# Substitutions in a nanobody against a zinc ribbon domain-containing protein

The target was a zinc ribbon domain-containing protein from Methylotuvimicrobium: MKRCPCCNARLNDAPLCPRCGADLSRVLSCEQRAKQWLALSLQTLEAGHATIAAHAVKRSLSYRQTLEARIFREFLIRHQYGALYDSLARQDWPSARQTISNLHVLQGDNEALRRFQEFINHLSARSTNHSEPYSRWHLL

The starting binder, and first lead, was a nanobody: EVQLVESGGGLVQAGGSLRLSCVASGITVENSALAWYRQPPGNERDWVATILAGVTAYADSVKGRFTVSRDNAKNTLYLQMNSLEPEDTATYYCWDYINKIWGQGTLVTVSS

Computed backbone of the complex, before any changes:
Amino acid sequence: MKRCPCCNARLNDAPLCPRCGADLSRVLSCEQRAKQWLALSLQTLEAGHATIAAHAVKRSLSYRQTLEARIFREFLIRHQYGALYDSLARQDWPSARQTISNLHVLQGDNEALRRFQEFINHLSARSTNHSEPYSRWHLL
Amino acid sequence: EVQLVESGGGLVQAGGSLRLSCVASGITVENSALAWYRQPPGNERDWVATILAGVTAYADSVKGRFTVSRDNAKNTLYLQMNSLEPEDTATYYCWDYINKIWGQGTLVTVSS
Repeated sequence: MKRCPCCNARLNDAPLCPRCGADLSRVLSCEQRAKQWLALSLQTLEAGHATIAAHAVKRSLSYRQTLEARIFREFLIRHQYGALYDSLARQDWPSARQTISNLHVLQGDNEALRRFQEFINHLSARSTNHSEPYSRWHLL
Repeated sequence: EVQLVESGGGLVQAGGSLRLSCVASGITVENSALAWYRQPPGNERDWVATILAGVTAYADSVKGRFTVSRDNAKNTLYLQMNSLEPEDTATYYCWDYINKIWGQGTLVTVSS
């Protein structure tokens, strides 16, 4: 935190505001924790562990809704939709299901994710039955 | 104060199994981001596995042989190691990502 939320004075890493005397130790602790969880989310995504990255950024946002964490969450959502479409193209149903689970962690329950799940269930059954050719869908 | 205390290491023959424990205090394992690392003799610490919110990830070298679990009532993290190989010989450490705390480690020796 660079500025006191009460009086907008610059902070010098002290838990007490030098101008108004507000005790900011709990707010600074939450902001520090949010940064730590966001750093873990970035690290784990780079290492290829998107499921852990999704949970870590959710935890970061639970401590404080920082701009950086909100921006990264939106990036991670877009990244995961890309991974979902890639998994669908490869018919990698386990990866597609895991990616939907990650998107649920990031966005919460929604109709689009339920439709993707039903689509995967339908396609996985057709790939074992061969009754009709695969068709592409416009999704979202 | 956060503390992590590992136990359960020892000597085991190749193909054998061991379960390591990491008892935590000052944190709750249920709400923490924790990992197992190992340090082979004369080498750097290598990542083994991570757990957050019941979700686990494993290094390729241990996938299918090692399993991370937890007992929230005992505030303990476990590493079940099966099909042990001599290259698994190392000191095993528990790590807290957020508080940046290592345990003291427990030595595992796998003999041929």

The site was mostly helical. Target residues Trp37, Leu40, Ile52 and Ala56 offered nonpolar surface, while Arg33, Gln36, Thr51, His55, Arg59 and the loop residue His49 supplied polar groups. The nanobody met Trp37 and Arg59 with its CDR1 loop, Trp37 and the stretch from His49 to Ala56 with CDR2, and the stretch from Arg33 to Leu40 with CDR3.

The structures and all effects on binding were computed by a predictive model, not measured. Residues were numbered sequentially along each chain, without an antibody scheme.

## G54S

The CDR2 substitution G54S left predicted binding essentially unchanged. Neither glycine nor serine made lasting contact with the target, so the added hydroxyl had no evident partner there. Nearby, binder Leu52 lost contact with target Ile52, and binder Ala53 with target His55, at no apparent cost. The starting design remained the current lead.

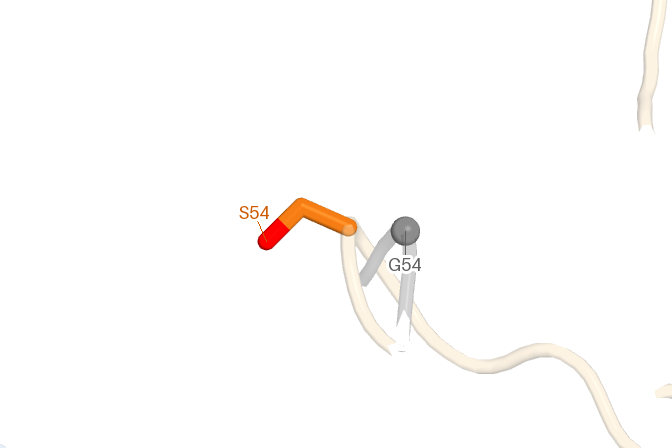
G54S, with no target residue near enough to draw; close-ups show the old side chain in gray, the new in orange and target residues in blue. The close-ups each come from a single predicted structure, whose polar contacts are dashed; the discussion ignores those that don't recur across predictions.

## A57L and N99W

Together, A57L in CDR2 and N99W in CDR3 were predicted to impair binding. Ala57 had rested against target His49, and Asn99 had hydrogen-bonded to target Arg33. The variant could not be placed reliably and was dropped. Both substitutions added nonpolar bulk beside polar partners, and either might have been responsible.

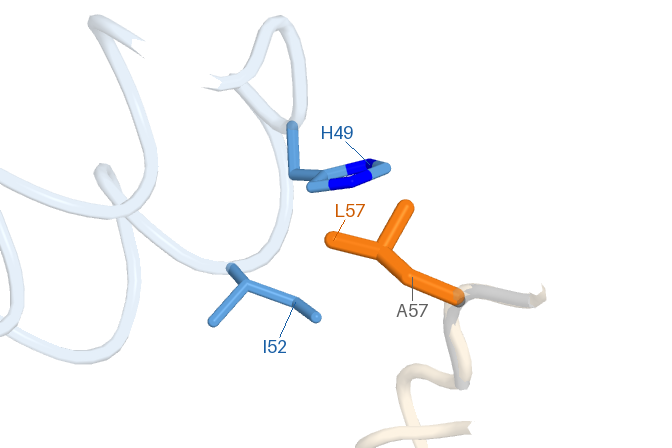
A57L overlaid on the earlier design's pose, beside target His49 and Ile52.

## N31W

N31W, in CDR1, gave a poorer predicted binder and was not kept. Asn31 had formed a backbone hydrogen bond with target Arg59. Such a bond can survive a change of side chain, so the bulky indole may have been hard to accommodate, but the modelled complex was too uncertain to tell.

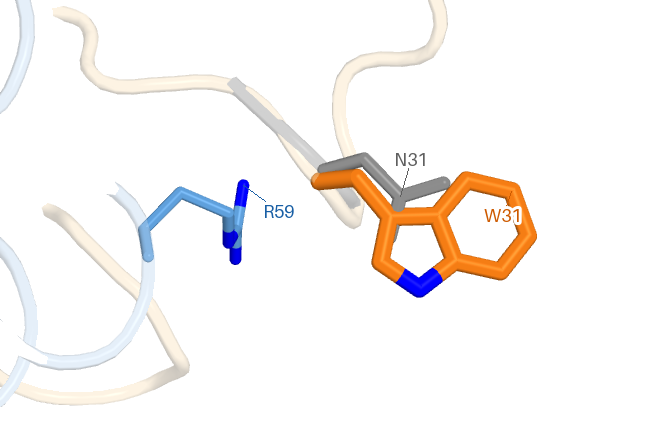
N31W overlaid on the earlier design's pose, beside target Arg59.

## A53K

With A53K in CDR2, predicted binding was reduced. Ala53 had lain against target His55, close to Arg59. Lysine plausibly brought an unfavorable positive charge toward that arginine, although no dependable binding pose emerged to confirm this. The current lead stood.

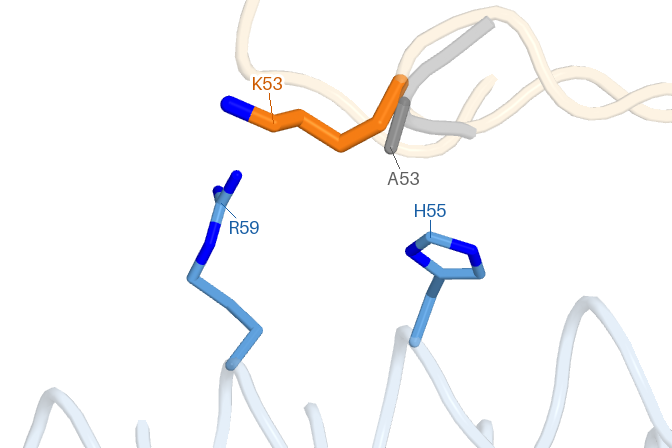
A53K with target His55 and Arg59.

## G54S and A57E

Combining G54S and A57E in CDR2 was predicted to improve binding. Where Ala57 had simply touched target His49, Glu57 hydrogen-bonded to it and also lay against target Ile52. Glutamate suits such a spot, offering a carboxylate to histidine and methylene groups to a nonpolar neighbor. The contacts lost with G54S alone were lost again, as was that of binder Ile98 with target Arg33.

Because Ser54 still had no steady partner and had been neutral alone, the gain probably came from Glu57. The variant became the current lead, carrying both substitutions forward.

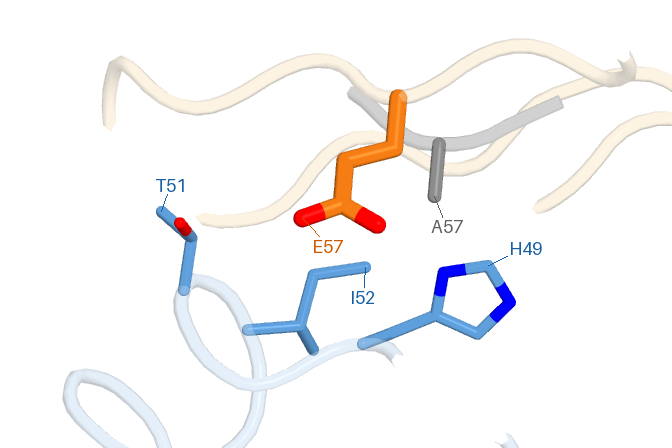
A57E with target His49, Thr51 and Ile52.

## N31I and Y97G

The variant with N31I in CDR1 and Y97G in CDR3 was a much poorer predicted binder and was discarded. Asn31 had made the backbone bond to target Arg59, and Tyr97 had covered target Leu40. Removing the ring may have uncovered that leucine, but with paired substitutions and no reliable pose, the cause stayed open.

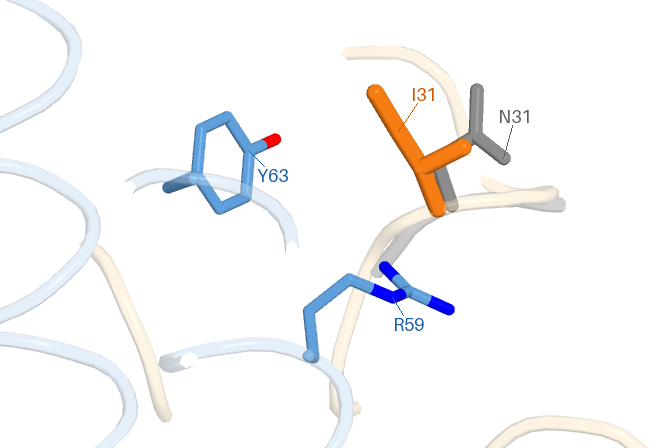
N31I overlaid on the earlier design's pose, beside target Arg59 and Tyr63.

## I98P

Predicted binding was greatly reduced by I98P in CDR3. In the current lead, Ile98 nestled against target Gln36, Trp37 and Leu40. Proline has less reach and restricts the backbone, so it may have cost both packing and loop shape. The variant found no convincing position on the target and was set aside.

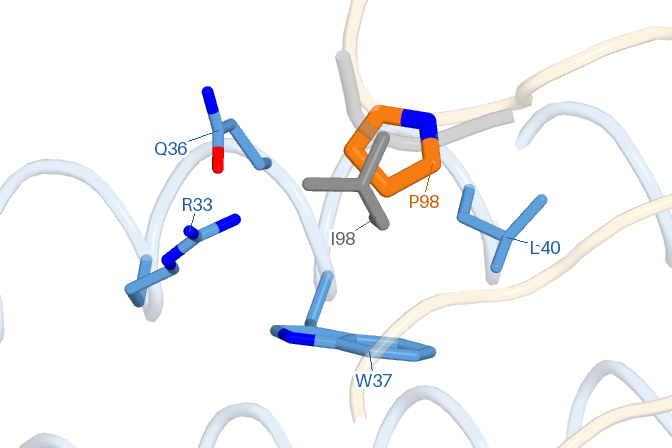
I98P with target Arg33, Gln36, Trp37 and Leu40.

## A33I

A33I, in CDR1, was predicted to impair binding severely. The methyl group of Ala33 had sat against target Trp37. Isoleucine, which branches close to the backbone, may have fitted poorly there despite being nonpolar, though the complex was too uncertain to show this. Alanine was retained.

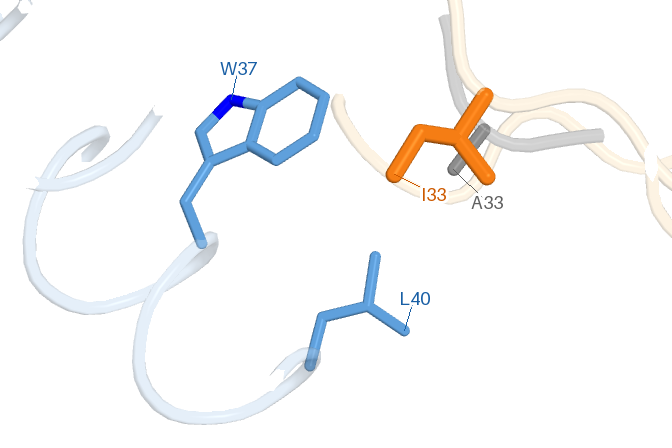
A33I with target Trp37 and Leu40.

## Y97L

Y97L, in CDR3, produced a far better predicted binder. Like tyrosine, leucine contacted target Leu40, so the new contacts lay elsewhere: binder Leu52 and Val55 met target Ile52, and binder Asn99 hydrogen-bonded to target Arg33. A compact aliphatic side chain may have matched Leu40 better than the long phenol, letting the whole interface settle. This variant became the current lead.

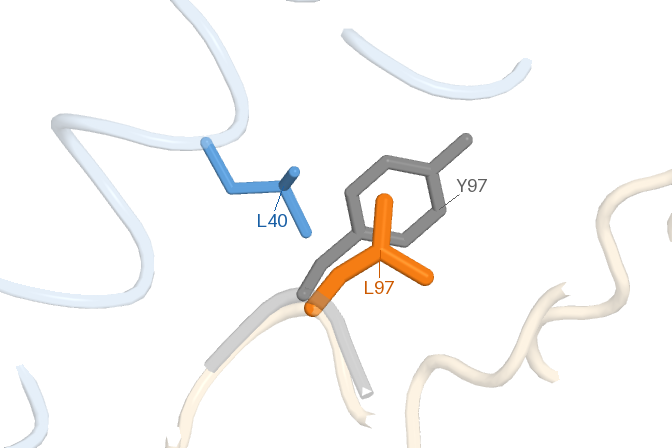
Y97L with target Leu40.

## A53D

Predicted binding was improved by A53D in CDR2. Ala53 had by now only grazed target His55, whereas Asp53 pressed against it, hydrogen-bonded to it and formed a salt bridge with target Arg59. Taken with the earlier lysine result, this suggested a local preference for negative charge. Asp53 joined Ser54, Glu57 and Leu97 in the current lead.

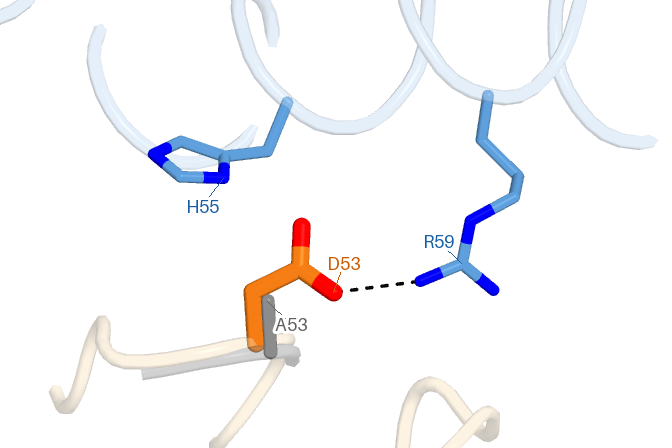
A53D with target His55 and Arg59.

## N31I and A33W

Pairing N31I with A33W in CDR1 reduced predicted binding, and neither was kept. Ile31 preserved the backbone bond to target Arg59. Trp33 reached beyond target Trp37 to Leu40, Thr44, Ile52 and Ala56, and binder Ile98 gained contact with target Arg33. However, binder Leu52 parted from target Ile52, and binder Leu97 from target Leu40.

The indole may have displaced packing that was already useful, although Ile31 could also have contributed. Since this variant held a pose and A33I had not, size alone did not explain position 33.

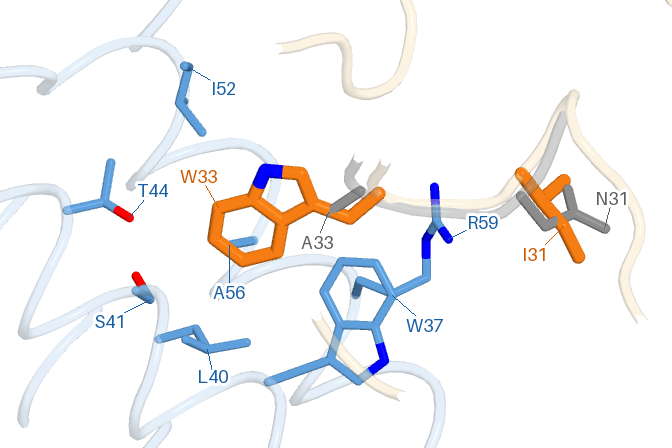
A33W and N31I with target residues including Trp37, Leu40, Ile52 and Arg59.

## D53W

The CDR2 variant D53W was a far poorer predicted binder. Tryptophan lay against target His55 and Arg59 but gave up the hydrogen bond and salt bridge of aspartate. Binder Leu52 also lost target Ile52 and Ala56, and binder Val55 lost Ile52. Bulk apparently could not replace the polar pairing and disturbed its neighbors, so Asp53 stayed.

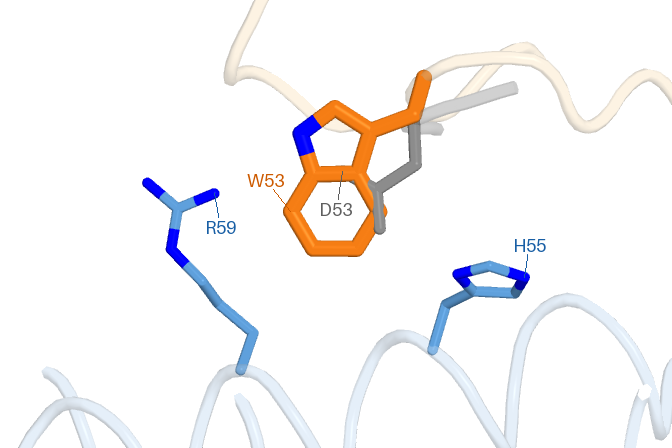
D53W with target His55 and Arg59.

## L97G

In CDR3, L97G was predicted to impair binding. Lacking a side chain, glycine hardly reached target Leu40, which leucine had covered. Binder Glu57 gained a hydrogen bond to target Thr51, but Asp53 lost its bond to target His55, and Val55 drew away from target Thr51 and Ile52. Leucine was retained, its intermediate size seemingly fitting better than either glycine or tyrosine.

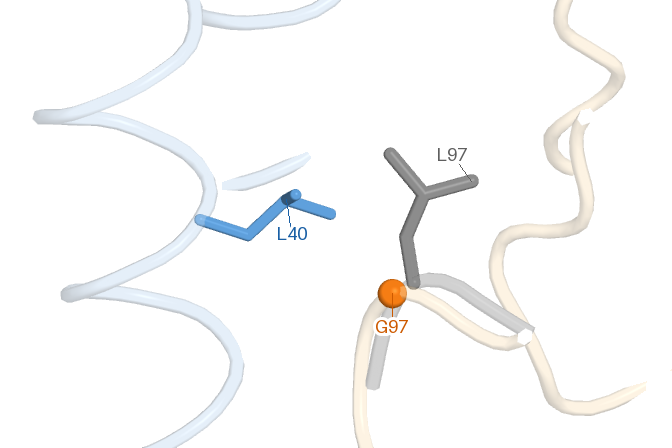
L97G with target Leu40.

## L52S

L52S, in CDR2, sharply reduced predicted binding and was rejected. Binder Leu52 had sat among target Trp37, Ile52, His55 and Ala56, while serine merely brushed Trp37 and Ile52. The nanobody shifted, gaining a hydrogen bond from its Lys100 to target Gln43 and losing that from Asp53 to target His55. A small polar residue probably left this largely nonpolar patch unfilled.

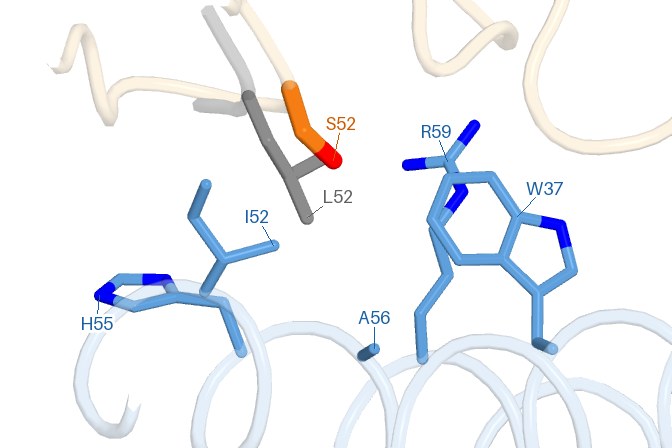
L52S with target Trp37, Ile52, His55, Ala56 and Arg59.

## N31D and S32A

With N31D and S32A in CDR1, predicted binding was about the same. Asp31, similar in shape to asparagine, kept the backbone bond to target Arg59 but added no salt bridge. Ala32, like serine, only skimmed target Trp37. The current lead was not replaced.

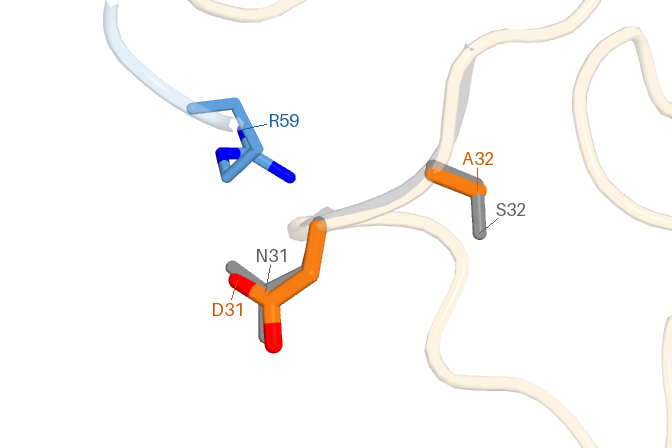
N31D and S32A with target Arg59.

## S32A

Alone, S32A made no appreciable difference to predicted binding and was not adopted. Contact with target Trp37 was marginal before and after, so the serine hydroxyl appeared dispensable. This also implied that N31D had been roughly neutral in the preceding pair.

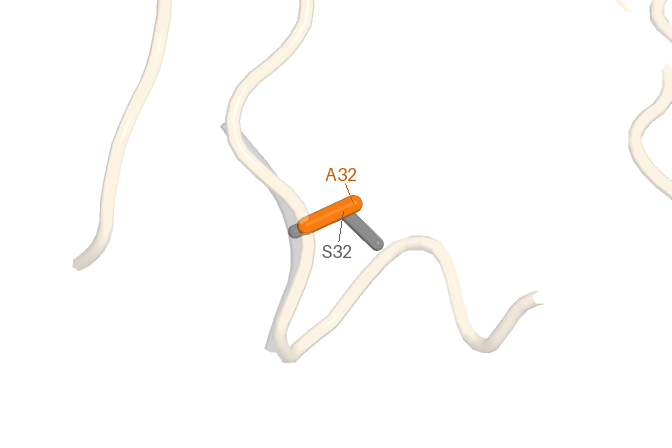
S32A, with no target residue near enough to draw.

## V55F

V55F, in CDR2, was predicted to impair binding greatly, and valine was kept. Phenylalanine touched the same target residues, Thr51, Ile52 and His55, but the nanobody moved, presumably to make room for the ring. Binder Leu52 lost target Ala56, Glu57 lost target Ile52, and Asp53 lost its hydrogen bond to target His55. A new hydrogen bond from binder Lys100 to target Gln43 did not compensate.

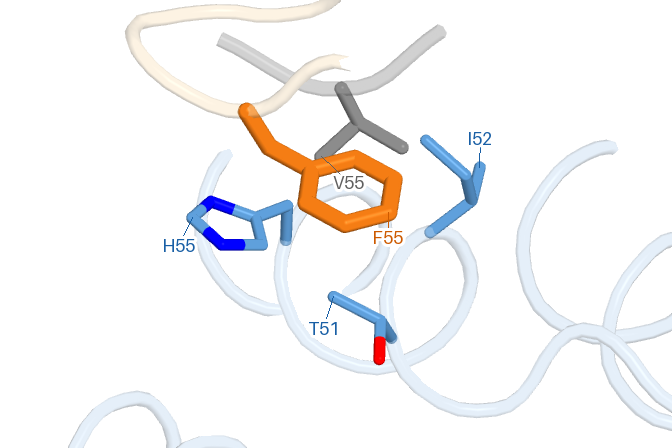
V55F with target Thr51, Ile52 and His55.

## The final design

The best design overall carried A53D, G54S, A57E and Y97L. It was a far better predicted binder than the starting nanobody, and its interface was modelled with confidence.

Its sequence was: EVQLVESGGGLVQAGGSLRLSCVASGITVENSALAWYRQPPGNERDWVATILDSVTEYADSVKGRFTVSRDNAKNTLYLQMNSLEPEDTATYYCWDLINKIWGQGTLVTVSS

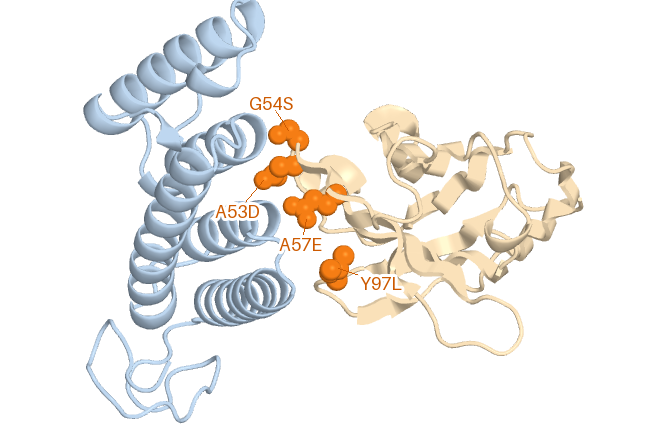
The whole final complex, with the target in pale blue, the binder in pale orange and side chains that differ from the start as orange spheres.

## What this target wants from a binder

The predictions favored moderately sized aliphatic side chains at the center of the interface: binder Leu52 against target Trp37, Ile52 and Ala56, Val55 against target Thr51, Ile52 and His55, and Leu97 and Ile98 around target Leu40. Alanine was preferred at binder position 33. Binder Trp47 and Thr50 contacted target His49 and Ile52, respectively, but were never varied.

Around that center, they favored acidic side chains with specific partners: binder Asp53 for target His55 and Arg59, and probably Glu57 for target His49. Binder Asn99 bonded to target Arg33, though its contribution was never isolated. Position 31 accepted asparagine or aspartate, and positions 32 and 54 tolerated the small exchanges tried.

The predictions disfavored tryptophan at binder position 31, isoleucine and possibly tryptophan at 33, lysine or tryptophan at 53, phenylalanine at 55, proline at 98, and cutting back the leucine at 52 or 97. New contacts brought no predicted benefit when they came at the expense of the central packing.